# Side-chain replacements in a minibinder against lex-1

The target is lipooligosaccharide biosynthesis protein lex-1, from Phyllobacteriaceae.

Target sequence: MRIYFINLDRSPGRLDWFMAQVAGMDVLTVRVPAVDARQLPEHEFERLRRLSSGVNSMSPAEMACLLSHRKAWTLVADGEDDWAFVAEDDIHFSADAASFLRSDRWIPAGVDIVRAETDLAWAELSHKTWGEPAGHELRRLKSAQLGSAGYFVSRRAARRLLDYTERYCEPADVILYSPERGILEELVVLQLMPAFCIQDMWALNATVGGSLTSQIAQDRRHFHRSDPRSARRRGMAKLTHEFWRVGRQLATPFRMAVLATARQSVFKKVSIDLTAQSDTQRAG

Starting binder sequence: MEELIKFLETLPDQDVLNAYLLVLNKMTFAKYHDGYYSDEILKIYKATKSVLVKNGVVDEKGEVR

The predicted pose of the binder on its target:
């Protein structure tokens, strides 16, 4: 098994930092030159926009990121290894990462992807465990998760991702982990807990205990918007179906609670252990 | 809103927490990818959080205790 890490040609400092972290792991590491959004022709951006869901346009950076992951998936799918690790160049590895990166023997049969990163968010996970490699836990991921910066992918799953994204484009983490807008329910995707990598933007929260919940509370004004169609419908329908509307409002919270139980799932915060040993390696 | 809160108060804390975390996951994804979410999801977020804060399950910032 080998590491494929995505790195821009104009980011040699991130390249050096990533290579310093993996140098002692005894794992074959391949650099994947990232697609640079600044160098993509306008017609490529327009083509990719037409392949998206149309709910919201991908940014140039999100498009370039997806294309970079497709380059990595091509190398995996056309390669000789049954499994590979795909990484972005802005992750911190925990001390226990090396044991998982050296071998695929810990991955259960019938798995397509193992998410090895965290954004310190809560995740909906299968109630059933899929294994407990090296004191960690594997559970099937059931909820959308942010980030595409550290995951294992099988050769077969890499081919599936290429076929899927040939005619359908969303941000890479939406493709990988969204049950509604990506492939999550078509593949067997596990979450490793604790995770062994975390993007630089989340690493402070791992050491001081911040959370995404607090960020949403602070940003709620930014995200609160009425759907214009929904507002118009509410006005017109509200006067004729007042009694029925109250019944539907009461049913929705009950259905969400029952649905979570019926989904045979648990919610867990995906942790990472960034010890002083890992911090010393990053500082080095 | 008051009717939704009263209904949620009849449920076990774990069921309300599961609904809160499910809604929080959907809103988190919307923050980073869509820039938009419905009034319905925001109402459920506020109602579940209100009940969980009152019951001491989450703090005022929404962190699970």
């Amino acid at each position: 098994m080998r590491i494929y890490f995505i790195n821009l040609d104009r980011s040699p400092g991130r390249l050096d930092w990533f290579m310093a972290q993996v140098a002692g792991m005894d794992v074959l590491t391949v650099r994947v030159p990232a697609v640079d959004a600044r160098q993509l022709p306008e017609h490529e951006f327009e083509r990719l926009r037409r392949l998206s869901s149309g709910v919201n346009s991908m940014s140039p950076a999100e498009m370039a990121c997806l294309l970079s992951h497709r380059k990595a998936w091509t190398l995996v799918a056309d390669g000789e290894d049954d499994w590979a690790f795909v990484a972005e160049d802005d992750i911190h590895f925990s001390a226990d990462a090396a044991s998982f990166l050296r071998s695929d023997r810990w991955i259960p049969a019938g798995v397509d992807i193992v998410r090895a990163e965290t954004d310190l968010a809560w995740a909906e996970l299968s109630h059933k465990t899929w294994g407990e490699p090296a004191g960690h836990e594997l559970r099937r991921l059931k909820s959308a998760q942010l980030g595409s910066a550290g995951y294992f992918v099988s050769r077969r799953a890499a081919r599936r991702l290429l076929d899927y994204t040939e005619r359908y484009c969303e941000p890479a983490d939406v493709i990988l982990y969204s049950p509604e807008r990506g492939i999550l329910e078509e593949l067997v995707v596990l979450q490793l807990m604790p995770a062994f990598c975390i993007q630089d933007m989340w690493a402070l929260n791992a050491t001081v205990g911040g959370s995404l919940t607090s960020q949403i509370a602070q940003d709620r004004r930014h995200f609160h918007r009425s759907d214009p169609r929904s507002a118009r419908r509410r006005g017109m329908a509200k006067l004729t179906h007042e009694f029925w509307r109250v019944g539907r409002q009461l049913a929705t919270p009950f259905r969400m609670a029952v649905l979570a139980t019926a989904r045979q799932s648990v919610f867990k915060k995906v942790s990472i252990d960034l010890t002083a040993q890992s911090d010393t390696q990053r500082a080095g | 809103m008051e009717e939704l809160i009263k209904f949620l108060e009849t449920l076990p804390d774990q069921d309300v927490l599961n609904a809160y975390l499910l809604v929080l996951n959907k809103m988190t994804f919307a923050k980073y990818h869509d820039g938009y979410y419905s009034d319905e999801i925001l109402k459920i977020y506020k109602a579940t959080k209100s009940v969980l804060v009152k019951n001491g399950v989450v703090d005022e910032k929404g962190e699970v205790r």

All structures and binding outcomes here are computed predictions, and none has been tested at the bench.

Step 1. The predicted affinity with Gly35Thr and Glu40Val is essentially unaltered from the starting design, the first parent. In the binder's loop, Thr35 rests against target Asn56, which glycine only grazes, while position 40 has no lasting contact before or after. The binder shifts, and its Asp34 loses a salt bridge to target Arg181, among other contacts. Gains and losses may cancel, and the parent stays.

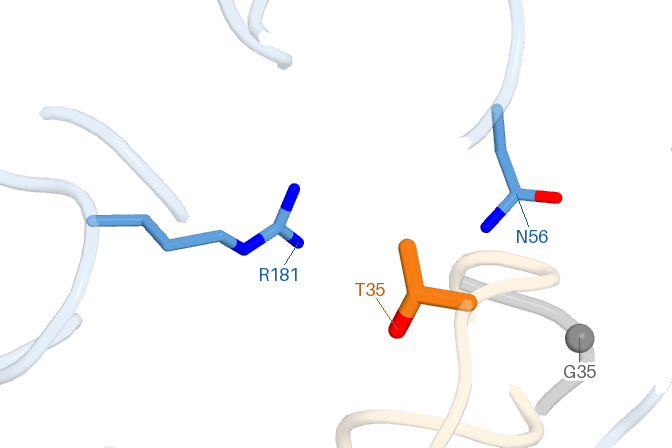
Gly35Thr with the old binder overlaid on the new pose, showing the old residue in gray, the new one in orange, and target Asn56 and Arg181 in blue. These views use one predicted model apiece and draw its polar contacts as dashes; a bond that most other predictions lack is treated as absent in the text.

Step 2. Once Asn18Val and Lys61Glu are introduced, predicted binding is neither appreciably tighter nor weaker. On the binder's second helix, Val18 keeps asparagine's contact with target Phe267 and adds Val258 and Thr261. The binder's Glu61, in a loop, hydrogen-bonds to target Ser214, which lysine only brushes. The added contacts bring no clear benefit, so neither replacement is kept.

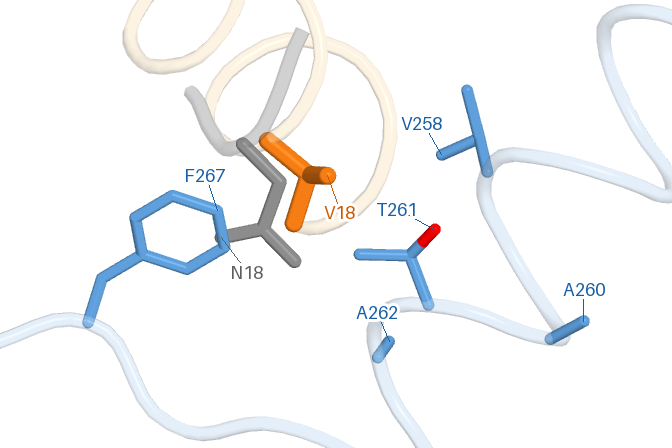
Asn18Val beside target Val258, Thr261 and Phe267.

Step 3. With Asn18Met and Ala30Met, modeled binding suffers badly. The binder's Met18 retains target Phe267 and also reaches Ala262, while position 30, on the same helix, has no steady partner as either residue. The pose moves, but the contacts do not explain so large a drop. The parent stays.

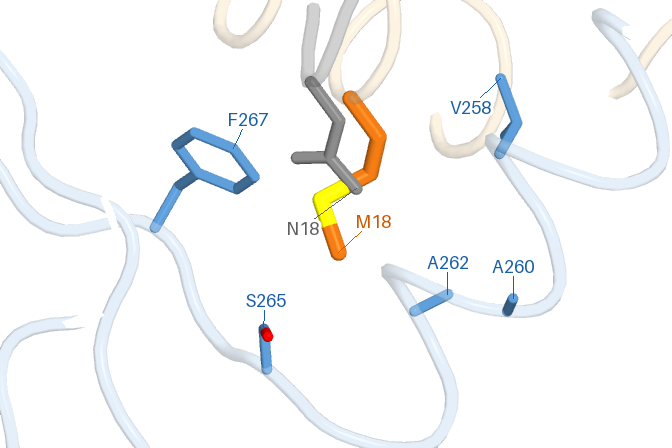
Asn18Met beside target Val258, Ala262 and Phe267.

Step 4. The Leu22Glu and Asn25Asp variant is expected to bind far more weakly than the parent. In the parent's second helix, Leu22 lies against target Met256 and Phe267, and Asn25 hydrogen-bonds to the backbone of target Ala144. The variant cannot be placed reliably and is dropped. Plausibly, a charge is unwelcome beside those nonpolar side chains, or aspartate misses asparagine's ability to donate a hydrogen bond.

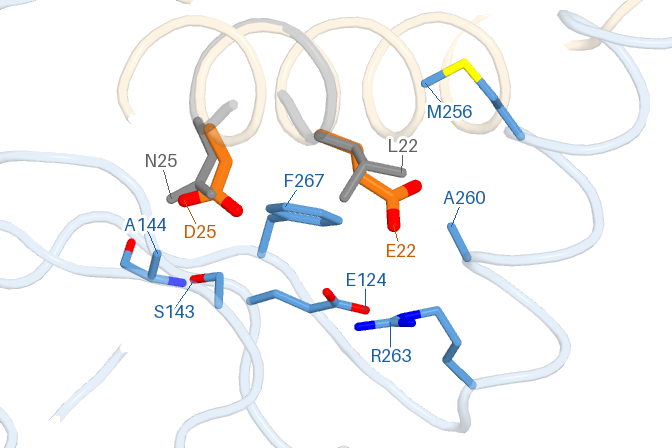
Leu22Glu and Asn25Asp overlaid on the parent's pose, near target Ala144, Met256 and Phe267.

Step 5. Predicted affinity with Phe29Leu and Asp39Asn is compromised. The binder's Phe29 nestles among target Ala144, Gln145, Leu146, Val174 and Ser178, whereas leucine reaches only Ala144 and probably underfills the site. On the third helix, Asn39 also gives up aspartate's hydrogen bond to target Ser226, so the blame may be shared. Neither is kept.

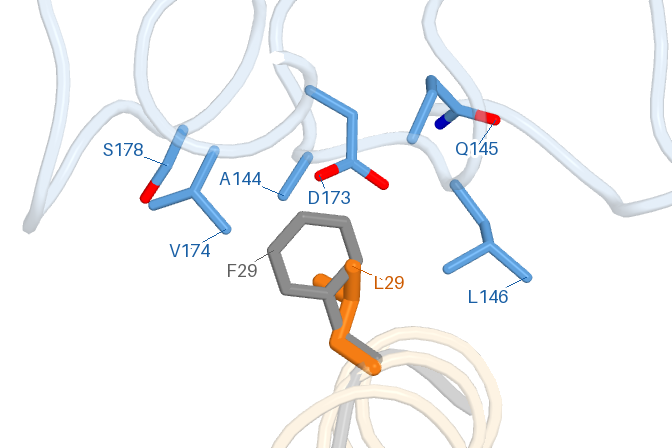
Phe29Leu among target Ala144, Gln145, Leu146, Val174 and Ser178.

Step 6. Once Asn18Gln and His33Phe are introduced, the design becomes a much weaker binder in the model, with no dependable pose. In the parent, Asn18 touches target Phe267, while His33 sits against target Pro171 and Val174 and hydrogen-bonds to Asp173. A phenyl ring cannot supply that bond, a likely cost, although Gln18 may contribute too. The parent stays.

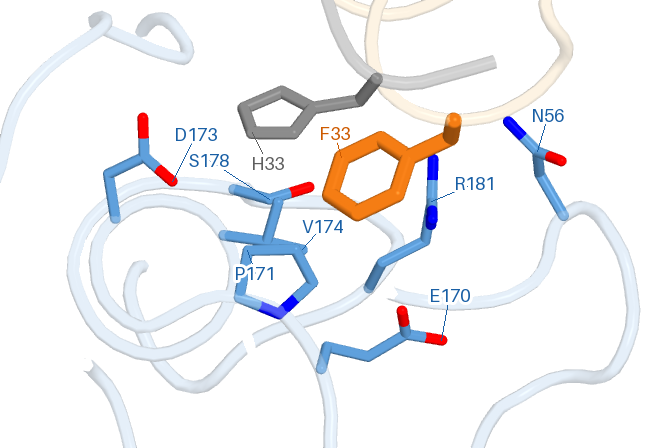
His33Phe overlaid on the parent's pose, near target Pro171, Asp173 and Val174.

Step 7. With Asn25Leu and Phe29Tyr, predicted binding suffers heavily. The binder's Leu25 trades the hydrogen bond to the target's Ala144 backbone for contact with Trp122 and Phe267. Its Tyr29 gains a hydrogen bond to target Arg181 but leaves Gln145, Leu146 and Ser178. The new contacts seem poor substitutes for the original fit against this target loop, and both replacements are dropped.

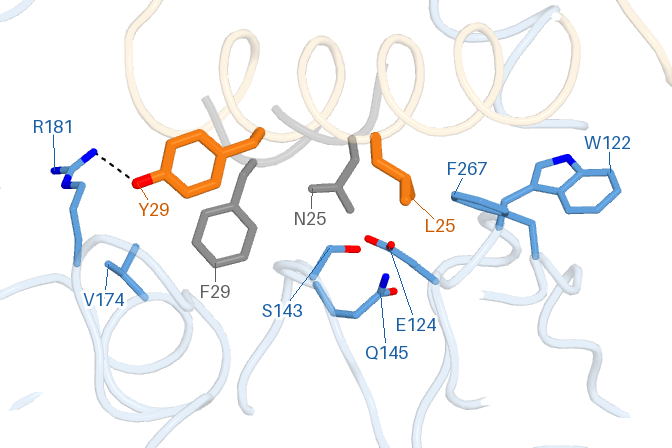
Phe29Tyr and Asn25Leu with target Trp122, Val174, Arg181 and Phe267.

Step 8. The Asn18His and Tyr36Arg variant is expected to bind more strongly than the parent. The binder's His18 meets target Phe267 as asparagine does, and its ring may suit that aromatic neighbor. In the binder's loop, Tyr36 skims target Phe223 and Arg225, while Arg36 finds no steady partner. The pose shifts and sheds some contacts, so the gain has no obvious explanation. The pair is carried forward in the new parent.

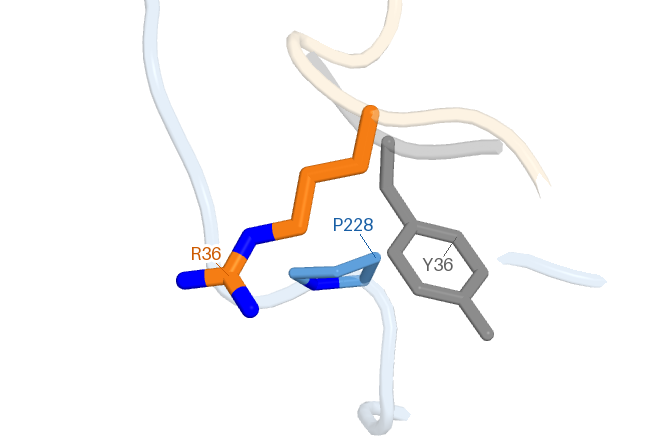
Tyr36Arg near target Pro228, with the old binder overlaid on the new pose.

Step 9. Computed affinity with Leu22Tyr and Glu40Asp is about unaltered. The binder's Tyr22 leans on target Phe267, just as leucine does. Its shorter Asp40 loses glutamate's salt bridge to target Arg248, while its His18 gains a hydrogen bond to target Ser265. These effects may offset each other, and the parent stays.

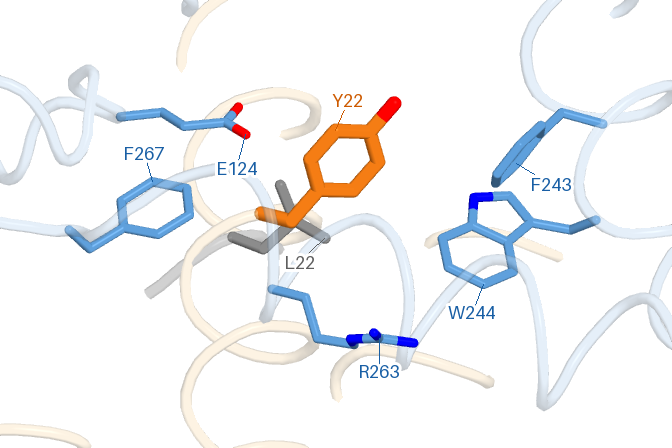
Leu22Tyr with target Trp244, Arg263 and Phe267.

Step 10. Once Leu22Tyr and Gly35Phe are introduced, the design is predicted to become a tighter binder. Its Tyr22 again contacts target Phe267. Where its Gly35 hardly reaches target Arg225, Phe35 lies against target Val174 and Arg181, and the shifted pose brings binder Leu4 and Leu8 onto target Phe254. Comparison with step 9 suggests that the added ring at 35 drives the gain, though it is not tested alone. Both replacements enter the parent.

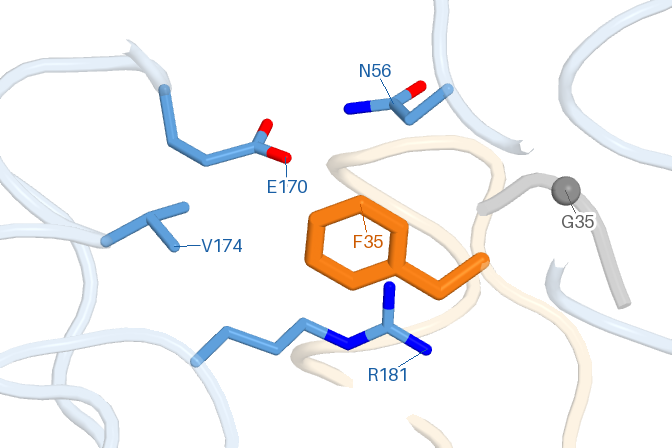
Gly35Phe near target Val174 and Arg181, with the old binder overlaid on the new pose.

Step 11. With Leu8Phe and Arg36Tyr, modeled binding is largely unaffected. The parent's Leu8 touches target Phe254 and its Arg36 now touches target Ala237, but neither new residue holds a contact. Binder Leu4 and Phe7 also leave Phe254, while Phe7 and Leu11 find target Leu259, perhaps exchanging one greasy patch for another. The parent stays.

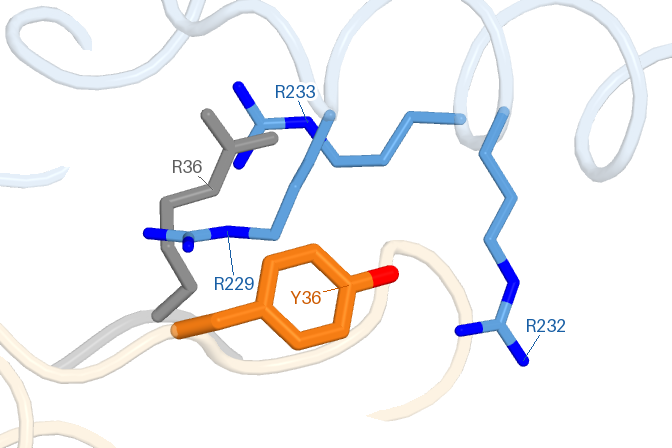
Arg36Tyr near target Arg229, Arg232 and Arg233, with the old binder overlaid on the new pose.

Step 12. The His18Leu and Glu40Met variant is expected to bind more weakly than the parent. The binder's Leu18 keeps histidine's target neighbors, Thr261, Ala262 and Phe267, while position 40 moves from target Leu250 to Thr240 and Trp244. Binder Leu4 and Leu8 lose target Phe254, but step 11 tolerates that loss, so the cause is unclear. Neither replacement is kept.

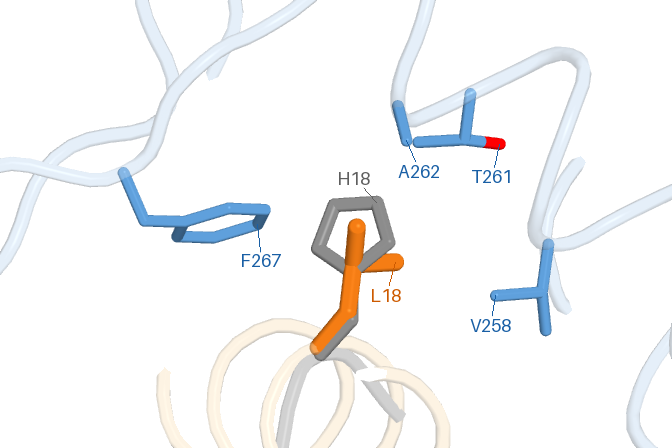
His18Leu near target Thr261, Ala262 and Phe267, with the old binder overlaid on the new pose.

Step 13. Predicted affinity with Leu21Tyr and Ile44Tyr is reduced. Binder position 21 still meets target Trp122 and Phe267, and position 44 still meets target Phe254. The binder's first helix, however, comes off Phe254 as its Tyr22 moves onto it. The bulkier rings may force a poorer fit, though neither can be singled out. The parent stays.

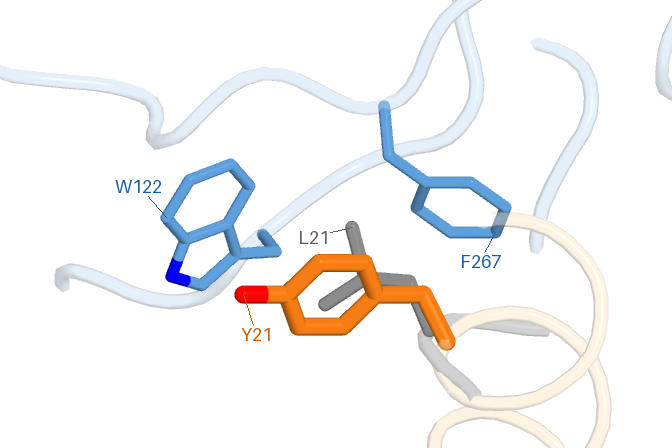
Leu21Tyr beside target Trp122 and Phe267.

Step 14. Once Asp39His and Glu40Ile are introduced, the design is predicted to bind about as tightly as before. Binder position 39 has no lasting contact either way, and Ile40 loses glutamate's contact with target Leu250. Binder Ile44 also slips off target Phe254, hinting that these third-helix contacts contribute little. The parent is retained.

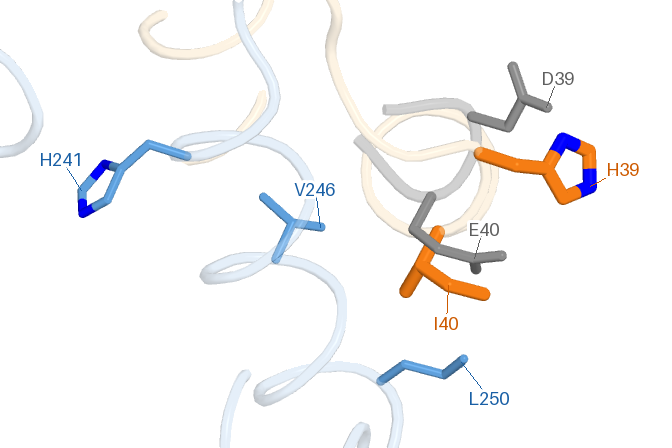
Glu40Ile and Asp39His with target His241, Val246 and Leu250.

Step 15. With Leu11Arg and His33Ile, computed binding suffers severely, and the binder adopts a different pose. Its Leu11, in a loop, only brushes target Val258, whereas Arg11 puts a positive charge near target Arg263. Its Ile33 touches target Glu180, abandoning Pro171, Val174 and the hydrogen bond to Asp173. Repulsion and the missing bond could both matter, and neither replacement is kept.

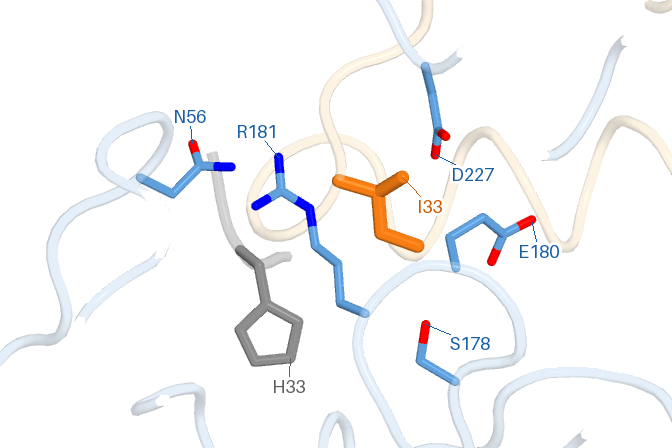
His33Ile near target Ser178, Glu180 and Arg181, with the old binder overlaid on the new pose.

The best design of the series comes from step 10 and carries Asn18His, Leu22Tyr, Gly35Phe and Tyr36Arg. It is predicted to bind far better than the start, with a confidently modeled interface.

Final binder sequence: MEELIKFLETLPDQDVLHAYLYVLNKMTFAKYHDFRYSDEILKIYKATKSVLVKNGVVDEKGEVR

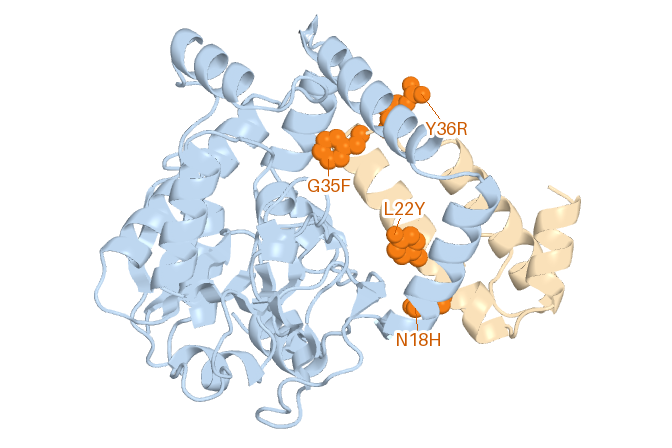
The final complex, with the target in pale blue, the binder in pale orange, and side chains that differ from the start as orange spheres.

What does this target want from a binder? The predictions favor an interface built on the binder's second helix, with Asn25 bonding to the backbone of target Ala144, Phe29 filling the site between target Leu146 and Val174, and His33 bonding to target Asp173. Around target Phe267, they favor histidine at binder position 18, leucine at 21, and tyrosine or leucine at 22. Just past the helix, they appear to favor an aromatic ring at 35 against target Val174 and Arg181.

Nonpolar binder residues 4, 7, 8 and 44 cover target Phe254, though those contacts seem negotiable, and positions 36, 39 and 40 accept some variety. Because the replacements come in pairs, individual costs are inferred, but the predictions disfavor acidic residues at 22 and 25 together, tyrosines at 21 and 44 together, a positive charge near target Arg263, and every tested departure from the binder's Asn25, Phe29 and His33.